The surface that this nanobody covered on a Roadblock/LAMTOR2 domain-containing protein from Myxococcia was mostly helical, with hydrophobic side chains lying among polar and acidic ones, bordered by loops and a little of a strand.

Target sequence: MDFRDHLQKIAEGVDGTLFATLMGYDGVAVAEFQADTNGEAQIDVPSLLVEYSAVLAQITRNASPDAGKLEELSMKSERLTTIIRPVSQEYFLALALRPEANAGKGRYLLRINAPKIQQDLH

Starting nanobody sequence: QVQLQESGGGLVQAGGSLRLSCAASGSIEGALLLGWYRQAPGKQRELVAAIIIRDVFEYANSVKGRFTISRDNAANTVYLQMNSLKPEDTAVYYCNVLVSLGPRDFVDYWGQGTQVTVSS

Computed backbone of the complex, before any changes:
């Protein structure tokens, strides 16, 4: 299955999804899905996710994992909820949602799809 | 170029409190990460507490409920309030700030560290 097809399915599973991506810790997207905003200018989600990738890279480089690997990071702000789930040492899934969206469903969809995407990364 | 200077470390008895300060030579308001790390002798460095962009707060499980990270943007200072200290908290504590200098141009700065020693 195409990486974009995986991302589209995840995004369509949560009402209020703005953006979904498979991104490297270097901030380079492997694939992405942008939800239709009806032409409205909104938050620059791709640029924000590059900033988050830098934060994740810094923490990973400079801190030992506790008793295991990081499995999930959620960042909630006034206009955006971002959920991040690592899928390998080099890549993570990210889902950006409107604040009113069902974040729990977003977390679930990332969790069940991450192994499928990891298998396709080889 | 941002310079960081830590203070507030020292020797304290178990159950006591310390407050670490990290004074930055420039603004910390736009930082992507404001963090405290620690490294005990013979151990790997670990993240203790962080303020991540959009005011996301993260803590190591071993310090939750006892440590609090905060900041004062007007003073360009990051704090770590450490309560109910245990001998296991003995370490050199380092302040770290991650900033963006431009698109995909990210730089982190480190303080020199401050020793915290908790006696039993």
């Amino acid at each position: 299955m195409d990486f974009r097809d995986h991302l589209q399915k995840i995004a369509e599973g949560v009402d209020g999804t703005l953006f979904a991506t498979l991104m490297g810790y270097d901030g380079v997207a492997v694939a992405e899905f942008q939800a239709d905003t009806n032409g409205e200018a909104q938050i620059d989600v791709p640029s924000l996710l590059v900033e988050y990738s830098a934060v994740l890279a810094q923490i990973t480089r400079n801190a030992s994992p506790d008793a295991g690997k990081l499995e999930e990071l959620s960042m909630k702000s006034e206009r955006l909820t971002t959920i991040i789930r690592p899928v390998s040492q080099e890549y993570f899934l990210a889902l950006a949602l409107r604040p009113e969206a069902n974040a729990g469903k977003g977390r679930y969809l990332l969790r069940i799809n991450a192994p499928k995407i990891q298998q396709d990364l080889h | 170029q941002v310079q960081l200077q830590e203070s507030g470390g020292g020797l304290v008895q178990a159950g006591g409190s310390l407050r670490l300060s990290c004074a930055a030579s420039g603004s910390i308001e736009g930082a992507l990460l404001l963090g405290w790390y620690r490294q005990a002798p013979g151990k790997q460095r670990e993240l203790v507490a962080a303020i991540i962009i959009r005011d996301v707060f993260e803590y190591a499980n071993s310090v939750k409920g006892r440590f609090t990270i905060s900041r004062d943007n007007a003073a360009n200072t990051v704090y770590l309030q450490m309560n109910s200290l245990k001998p296991e908290d003995t370490a050199v504590y380092y302040c770290n700030v991650l900033v963006s200098l431009g698109p995909r141009d990210f730089v982190d700065y480190w303080g020199q560290g401050t020793q915290v020693t908790v006696s039993s």

Residues are numbered sequentially along each chain, not by an antibody scheme. The binder's CDR loops gathered around target Glu51, Ala54, Val55 and Gln58, while its framework met target Ile59, Asn62, Ala63 and Ser64. All structures were computer models, and effects on binding were predicted from them, not measured.

The first design made the swap p.Leu32Val in the binder's CDR1, where leucine rested against target Glu51. It was predicted to be neutral, and the starting sequence was retained. Valine touched both Glu51 and Val55 of the target, while binder Arg54 left target Leu48 for a salt bridge with Glu51, changes that may have offset one another.

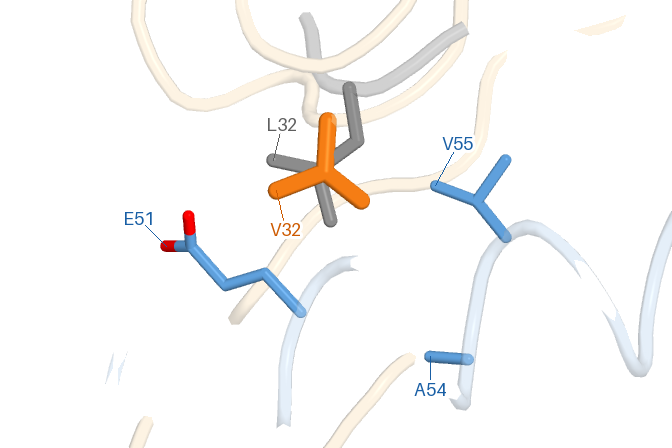
The swap p.Leu32Val, with the old side chain in gray, the new in orange, and target Glu51, Ala54 and Val55 in blue. Here and below, any dashes link polar atoms that lie close in one sampled model; some don't hold up in repeat predictions, and the text doesn't count them.

In CDR3, p.Asp105Asn removed the charge from a residue with no lasting target contact. No real change in binding was expected, and the swap was set aside. Asparagine also found no partner, although binder Arg104 added a hydrogen bond to the backbone of target Asp26.

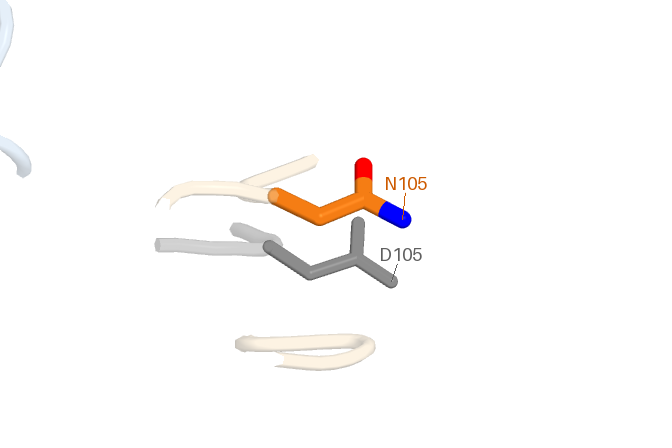
The swap p.Asp105Asn, with no target residue near enough to draw.

The design p.Ile53Val + p.Arg54Glu + p.Leu98Trp + p.Arg104Tyr altered CDR2 and CDR3. Binder Ile53 had touched target Glu51 and Tyr52, Arg54 target Leu48, and Leu98 target Ala54 and Val55; binder Arg104 had met target Val50 and hydrogen-bonded to the Gly27 backbone. The combination was predicted to be strongly deleterious. No reliable binding arrangement emerged. A negative charge near target Glu51 or the bulk of tryptophan might have contributed.

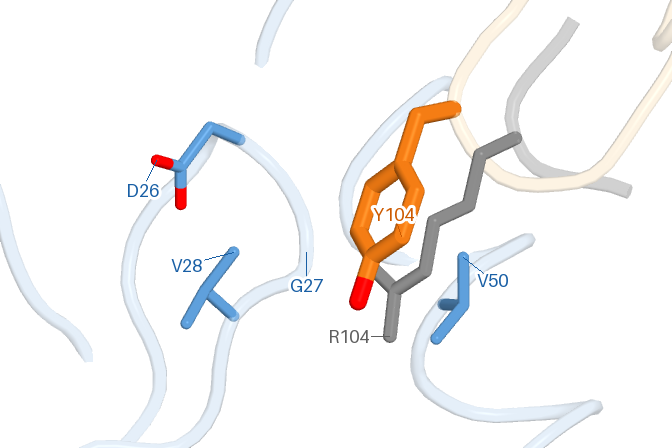
The swap p.Arg104Tyr, overlaid on the earlier pose beside target Asp26, Gly27, Val28 and Val50.

Next came p.Glu29Ser + p.Leu32Val + p.Val56Asn + p.Ser100Lys. Binder Leu32 had leaned on target Glu51 and binder Val56 on target Met75, whereas the other two lacked regular partners. These swaps were expected to help, giving a new best design so far. Lys100 formed a salt bridge with target Glu51, Val32 additionally reached target Val55, and Asn56 stayed against target Met75. Charge pairing was a plausible contributor, but the lysine was never tested alone.

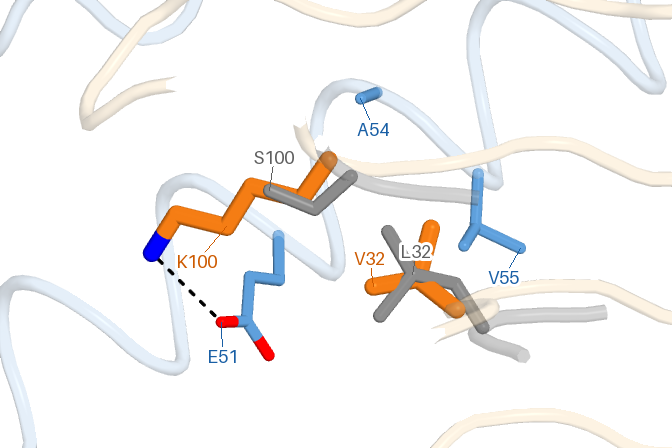
The swaps p.Leu32Val + p.Ser100Lys with target Glu51, Ala54 and Val55.

On that background, p.Arg104Met replaced the arginine bonded to the backbone of target Gly27. It was predicted to be very harmful, and the binder could not be placed with confidence. A methionine side chain cannot donate that hydrogen bond, which may have mattered in this particular sequence.

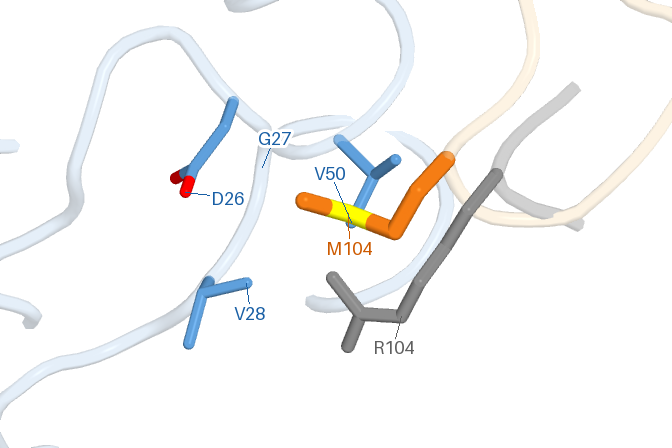
The swap p.Arg104Met, superimposed on the earlier pose near target Asp26, Gly27, Val28 and Val50.

The swap p.Val99Asn changed a CDR3 residue that did not consistently touch the target. Predicted to be beneficial, it was carried forward. Asparagine made no stable contact either; elsewhere, binder Leu33 regained target Ile59 and binder Ile53 released target Leu48 and Val55. These shifts did not clearly explain the gain.

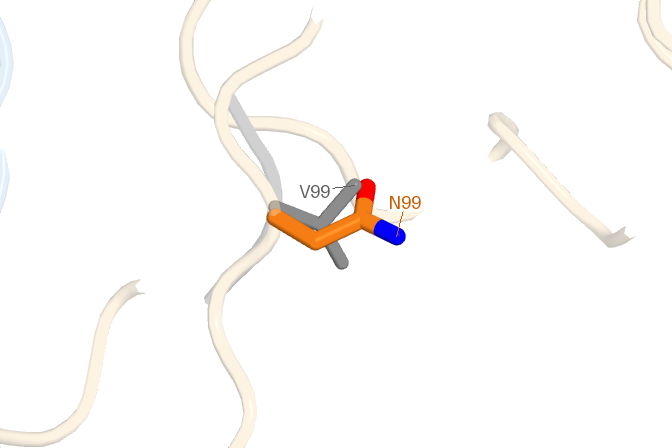
The swap p.Val99Asn, with no target residue within drawing range.

With p.Val32Leu, the valine lying against target Glu51 and Val55 reverted to the original residue. This was expected to hurt, so valine stayed. Leucine kept Glu51 but lost Val55, which binder Ile53 picked up. The shorter, branched valine apparently fitted better here, though its earlier neutrality suggested that the preference depended on the surrounding swaps.

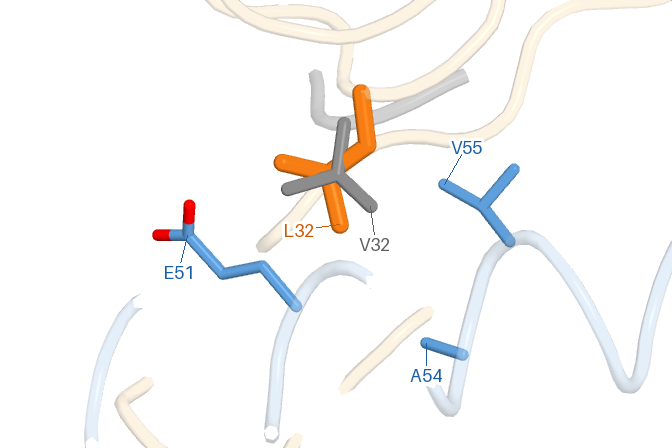
The swap p.Val32Leu beside target Glu51, Ala54 and Val55.

Another design, p.Ile53Met + p.Asn96Leu + p.Leu98Gly, replaced the isoleucine on target Glu51 and Tyr52, the asparagine hydrogen-bonded to target Gln58, and the leucine covering target Ala54, Val55 and Gln58. The predicted effect was severely deleterious, and the modelled complex was too uncertain to read. Losing both a polar partner for Gln58 and a hydrophobic cover for the helix was one possible cause.

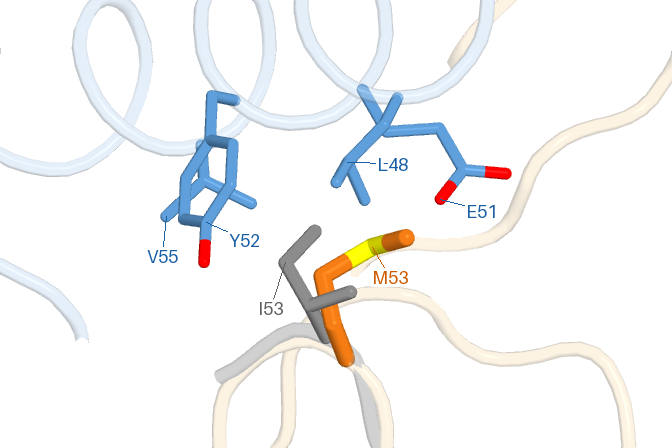
The swap p.Ile53Met, laid over the earlier pose with target Leu48, Glu51, Tyr52 and Val55.

In p.Glu58Ile + p.Arg104Met + p.Asp105Asn, the outgoing glutamate had only grazed target Met75, the arginine had engaged target Val50 and the Gly27 backbone, and the aspartate had no regular partner. Together the swaps were predicted to be helpful, and this became the best design so far. Met104 settled against target Gly27 and Val50, while binder Ile58 and Asn105 made no persistent contact. Arginine's hydrogen bond thus seemed dispensable here. The contacts did not reveal why methionine was now accommodated; its companion swaps or the inherited Asn99 might have been responsible.

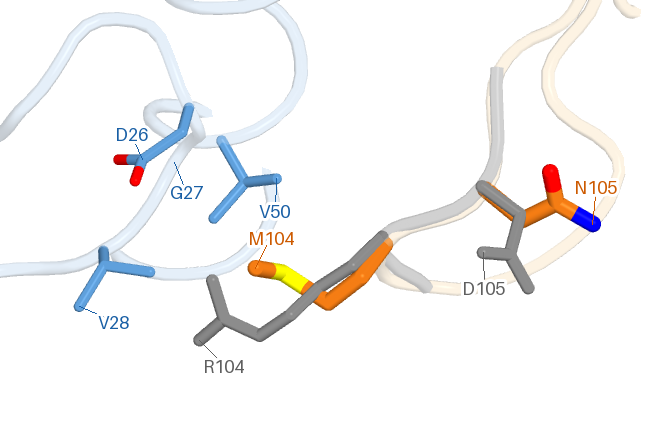
The swaps p.Arg104Met + p.Asp105Asn with target Asp26, Gly27, Val28 and Val50.

The following design carried p.Leu33Tyr + p.Asn56Ala + p.Asn96Ser + p.Asp108Tyr. Binder Leu33 had touched target Gln58 and Ile59, and Asn56 target Met75; binder Asn96 and Asp108 had both hydrogen-bonded to Gln58. The set was expected to hurt greatly. It gave no trustworthy pose, so crowding and lost hydrogen bonds around Gln58 remained conjecture.

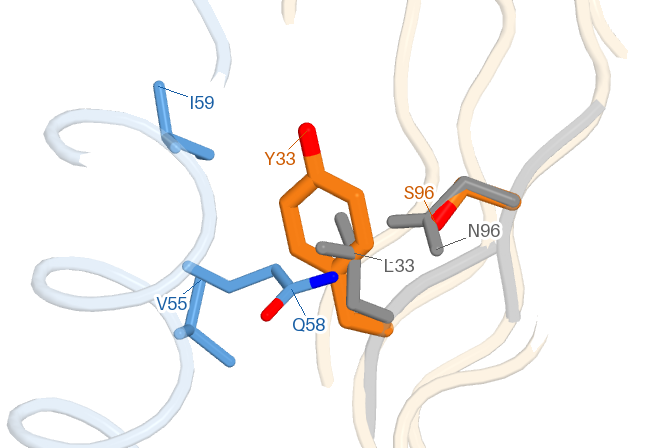
The swaps p.Leu33Tyr + p.Asn96Ser, overlaid on the earlier pose beside target Val55, Gln58 and Ile59.

Taken alone, p.Leu33Tyr enlarged the CDR1 side chain facing target Gln58 and Ile59. It was predicted to be harmful, though less so than the combination. Tyrosine kept those neighbours and added target Val55, but binder Arg45 lost a hydrogen bond to target Asn62. The ring may have nudged the framework out of position.

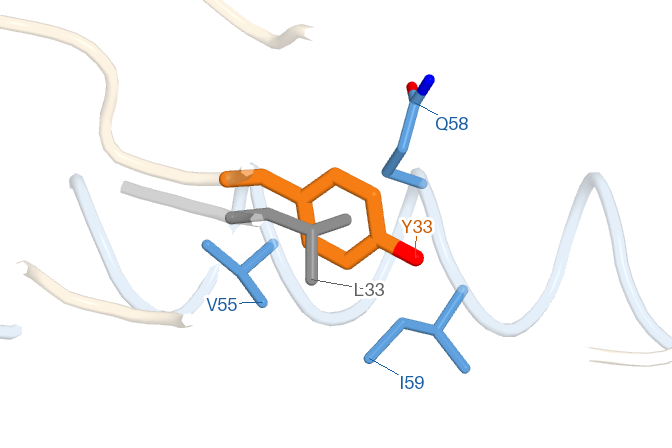
The swap p.Leu33Tyr with target Val55, Gln58 and Ile59.

The swaps p.Val32Leu + p.Ile53Phe + p.Asn56Val changed residues that had touched, respectively, target Glu51 and Val55, Glu51 and Tyr52, and Met75. This design was predicted to be highly deleterious. Phe53 left target Glu51 and lay against Tyr52, Val55 and Met75, Leu32 lost target Val55, and binder Val56 had no stable partner. Binder Leu33 also lost its contact with target Gln58, and binder Asp108 its hydrogen bond to it, suggesting that the added bulk disturbed the wider fit.

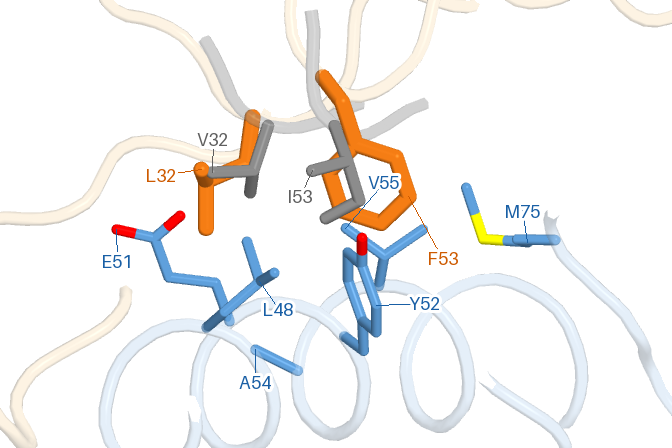
The swaps p.Val32Leu + p.Ile53Phe among target residues including Glu51, Tyr52, Val55 and Met75.

Tyrosines entered through p.Arg54Tyr + p.Leu98Tyr + p.Phe106Tyr. Binder Arg54 had formed a salt bridge with target Glu51, Leu98 had covered target Ala54 and Gln58, and Phe106 target Val50, Glu51 and Ala54. These swaps were expected to hurt badly. Tyr54 met target Leu48 and Tyr52, Tyr98 added a hydrogen bond to target Arg61, and Tyr106 retained only target Ala54. Binder Val32 and Lys100 also stopped packing against Glu51. The new contacts probably could not repay the losses around that glutamate.

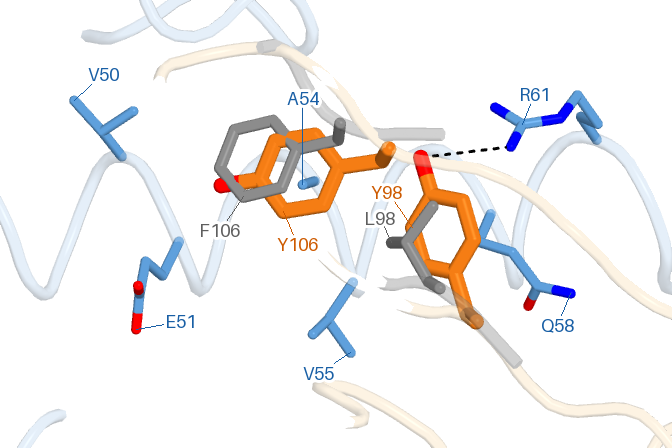
The swaps p.Leu98Tyr + p.Phe106Tyr with target residues including Val50, Glu51, Ala54, Gln58 and Arg61.

The design p.Ile53Tyr + p.Phe106Leu + p.Asp108Tyr replaced the isoleucine on target Glu51 and Tyr52, the phenylalanine over target Val50, Glu51 and Ala54, and the aspartate bonded to target Gln58. It was predicted to be very harmful. Without a dependable model of the complex, the loss could not be traced to any one swap.

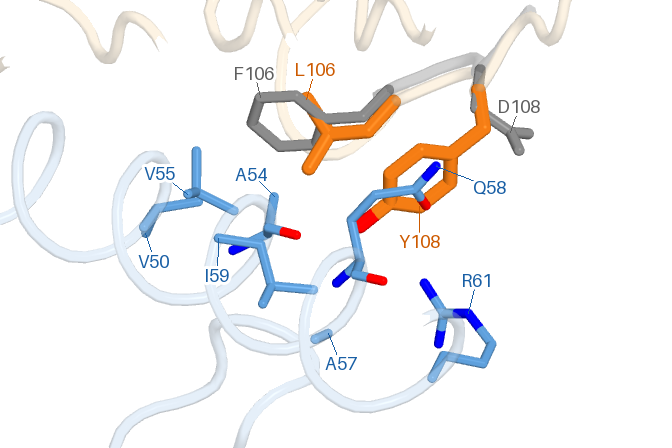
The swaps p.Phe106Leu + p.Asp108Tyr, placed on the earlier pose near target residues including Val50, Ala54, Gln58 and Arg61.

In CDR2, p.Ile52Val trimmed one carbon from a side chain spanning target Val55 and Met75. The prediction was that this would be deleterious. Valine reached only Val55, and binder Arg54 lost its salt bridge to target Glu51. Isoleucine's extra reach probably helped seat the loop.

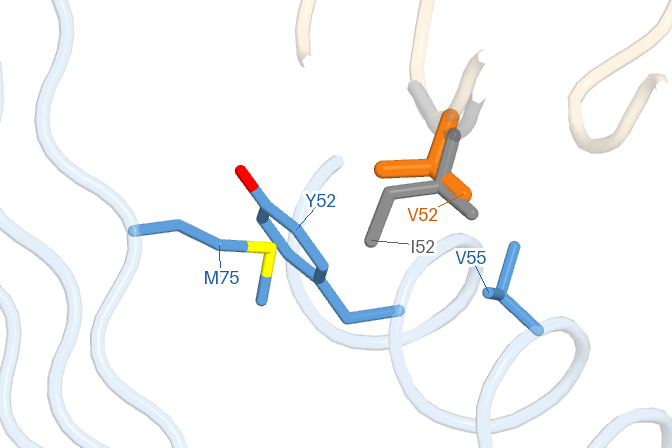
The swap p.Ile52Val beside target Tyr52, Val55 and Met75.

The best design overall carried p.Glu29Ser + p.Leu32Val + p.Val56Asn + p.Glu58Ile + p.Val99Asn + p.Ser100Lys + p.Arg104Met + p.Asp105Asn. Its interface was modelled with confidence, and it was predicted to bind far better than the start.

Its sequence: QVQLQESGGGLVQAGGSLRLSCAASGSISGAVLLGWYRQAPGKQRELVAAIIIRDNFIYANSVKGRFTISRDNAANTVYLQMNSLKPEDTAVYYCNVLNKLGPMNFVDYWGQGTQVTVSS

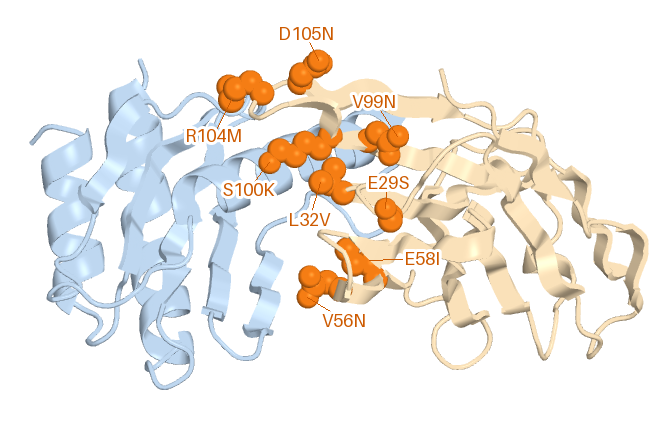
The whole final complex, with the target in pale blue, the binder in pale orange and the side chains changed from the start as orange spheres.

The predictions favored a binder that surrounded target Glu51 with positive charge, from Arg54 and Lys100, and offered target Gln58 hydrogen-bonding partners, Asn96 and Asp108. The helix was best covered by the binder's aliphatic Val32, Leu33, Ile52, Ile53 and Leu98, together with aromatic Phe106. At the edges, binder Met104 lay on target Gly27 and Val50, although it was accepted only alongside other swaps, and the unvaried framework residues Tyr37, Gln44, Arg45, Leu47 and Trp110 held the target between Ile59 and Ser64.

Single swaps argued against leucine at binder position 32 in the improved background, tyrosine at 33 and valine at 52. Aromatic rings at binder positions 53, 98 and 108, and removal of the partners of target Glu51 or Gln58, were also disfavored, but that evidence came only from combinations. In these models, a closely sized side chain tended to fare better than a larger one that touched more of the target.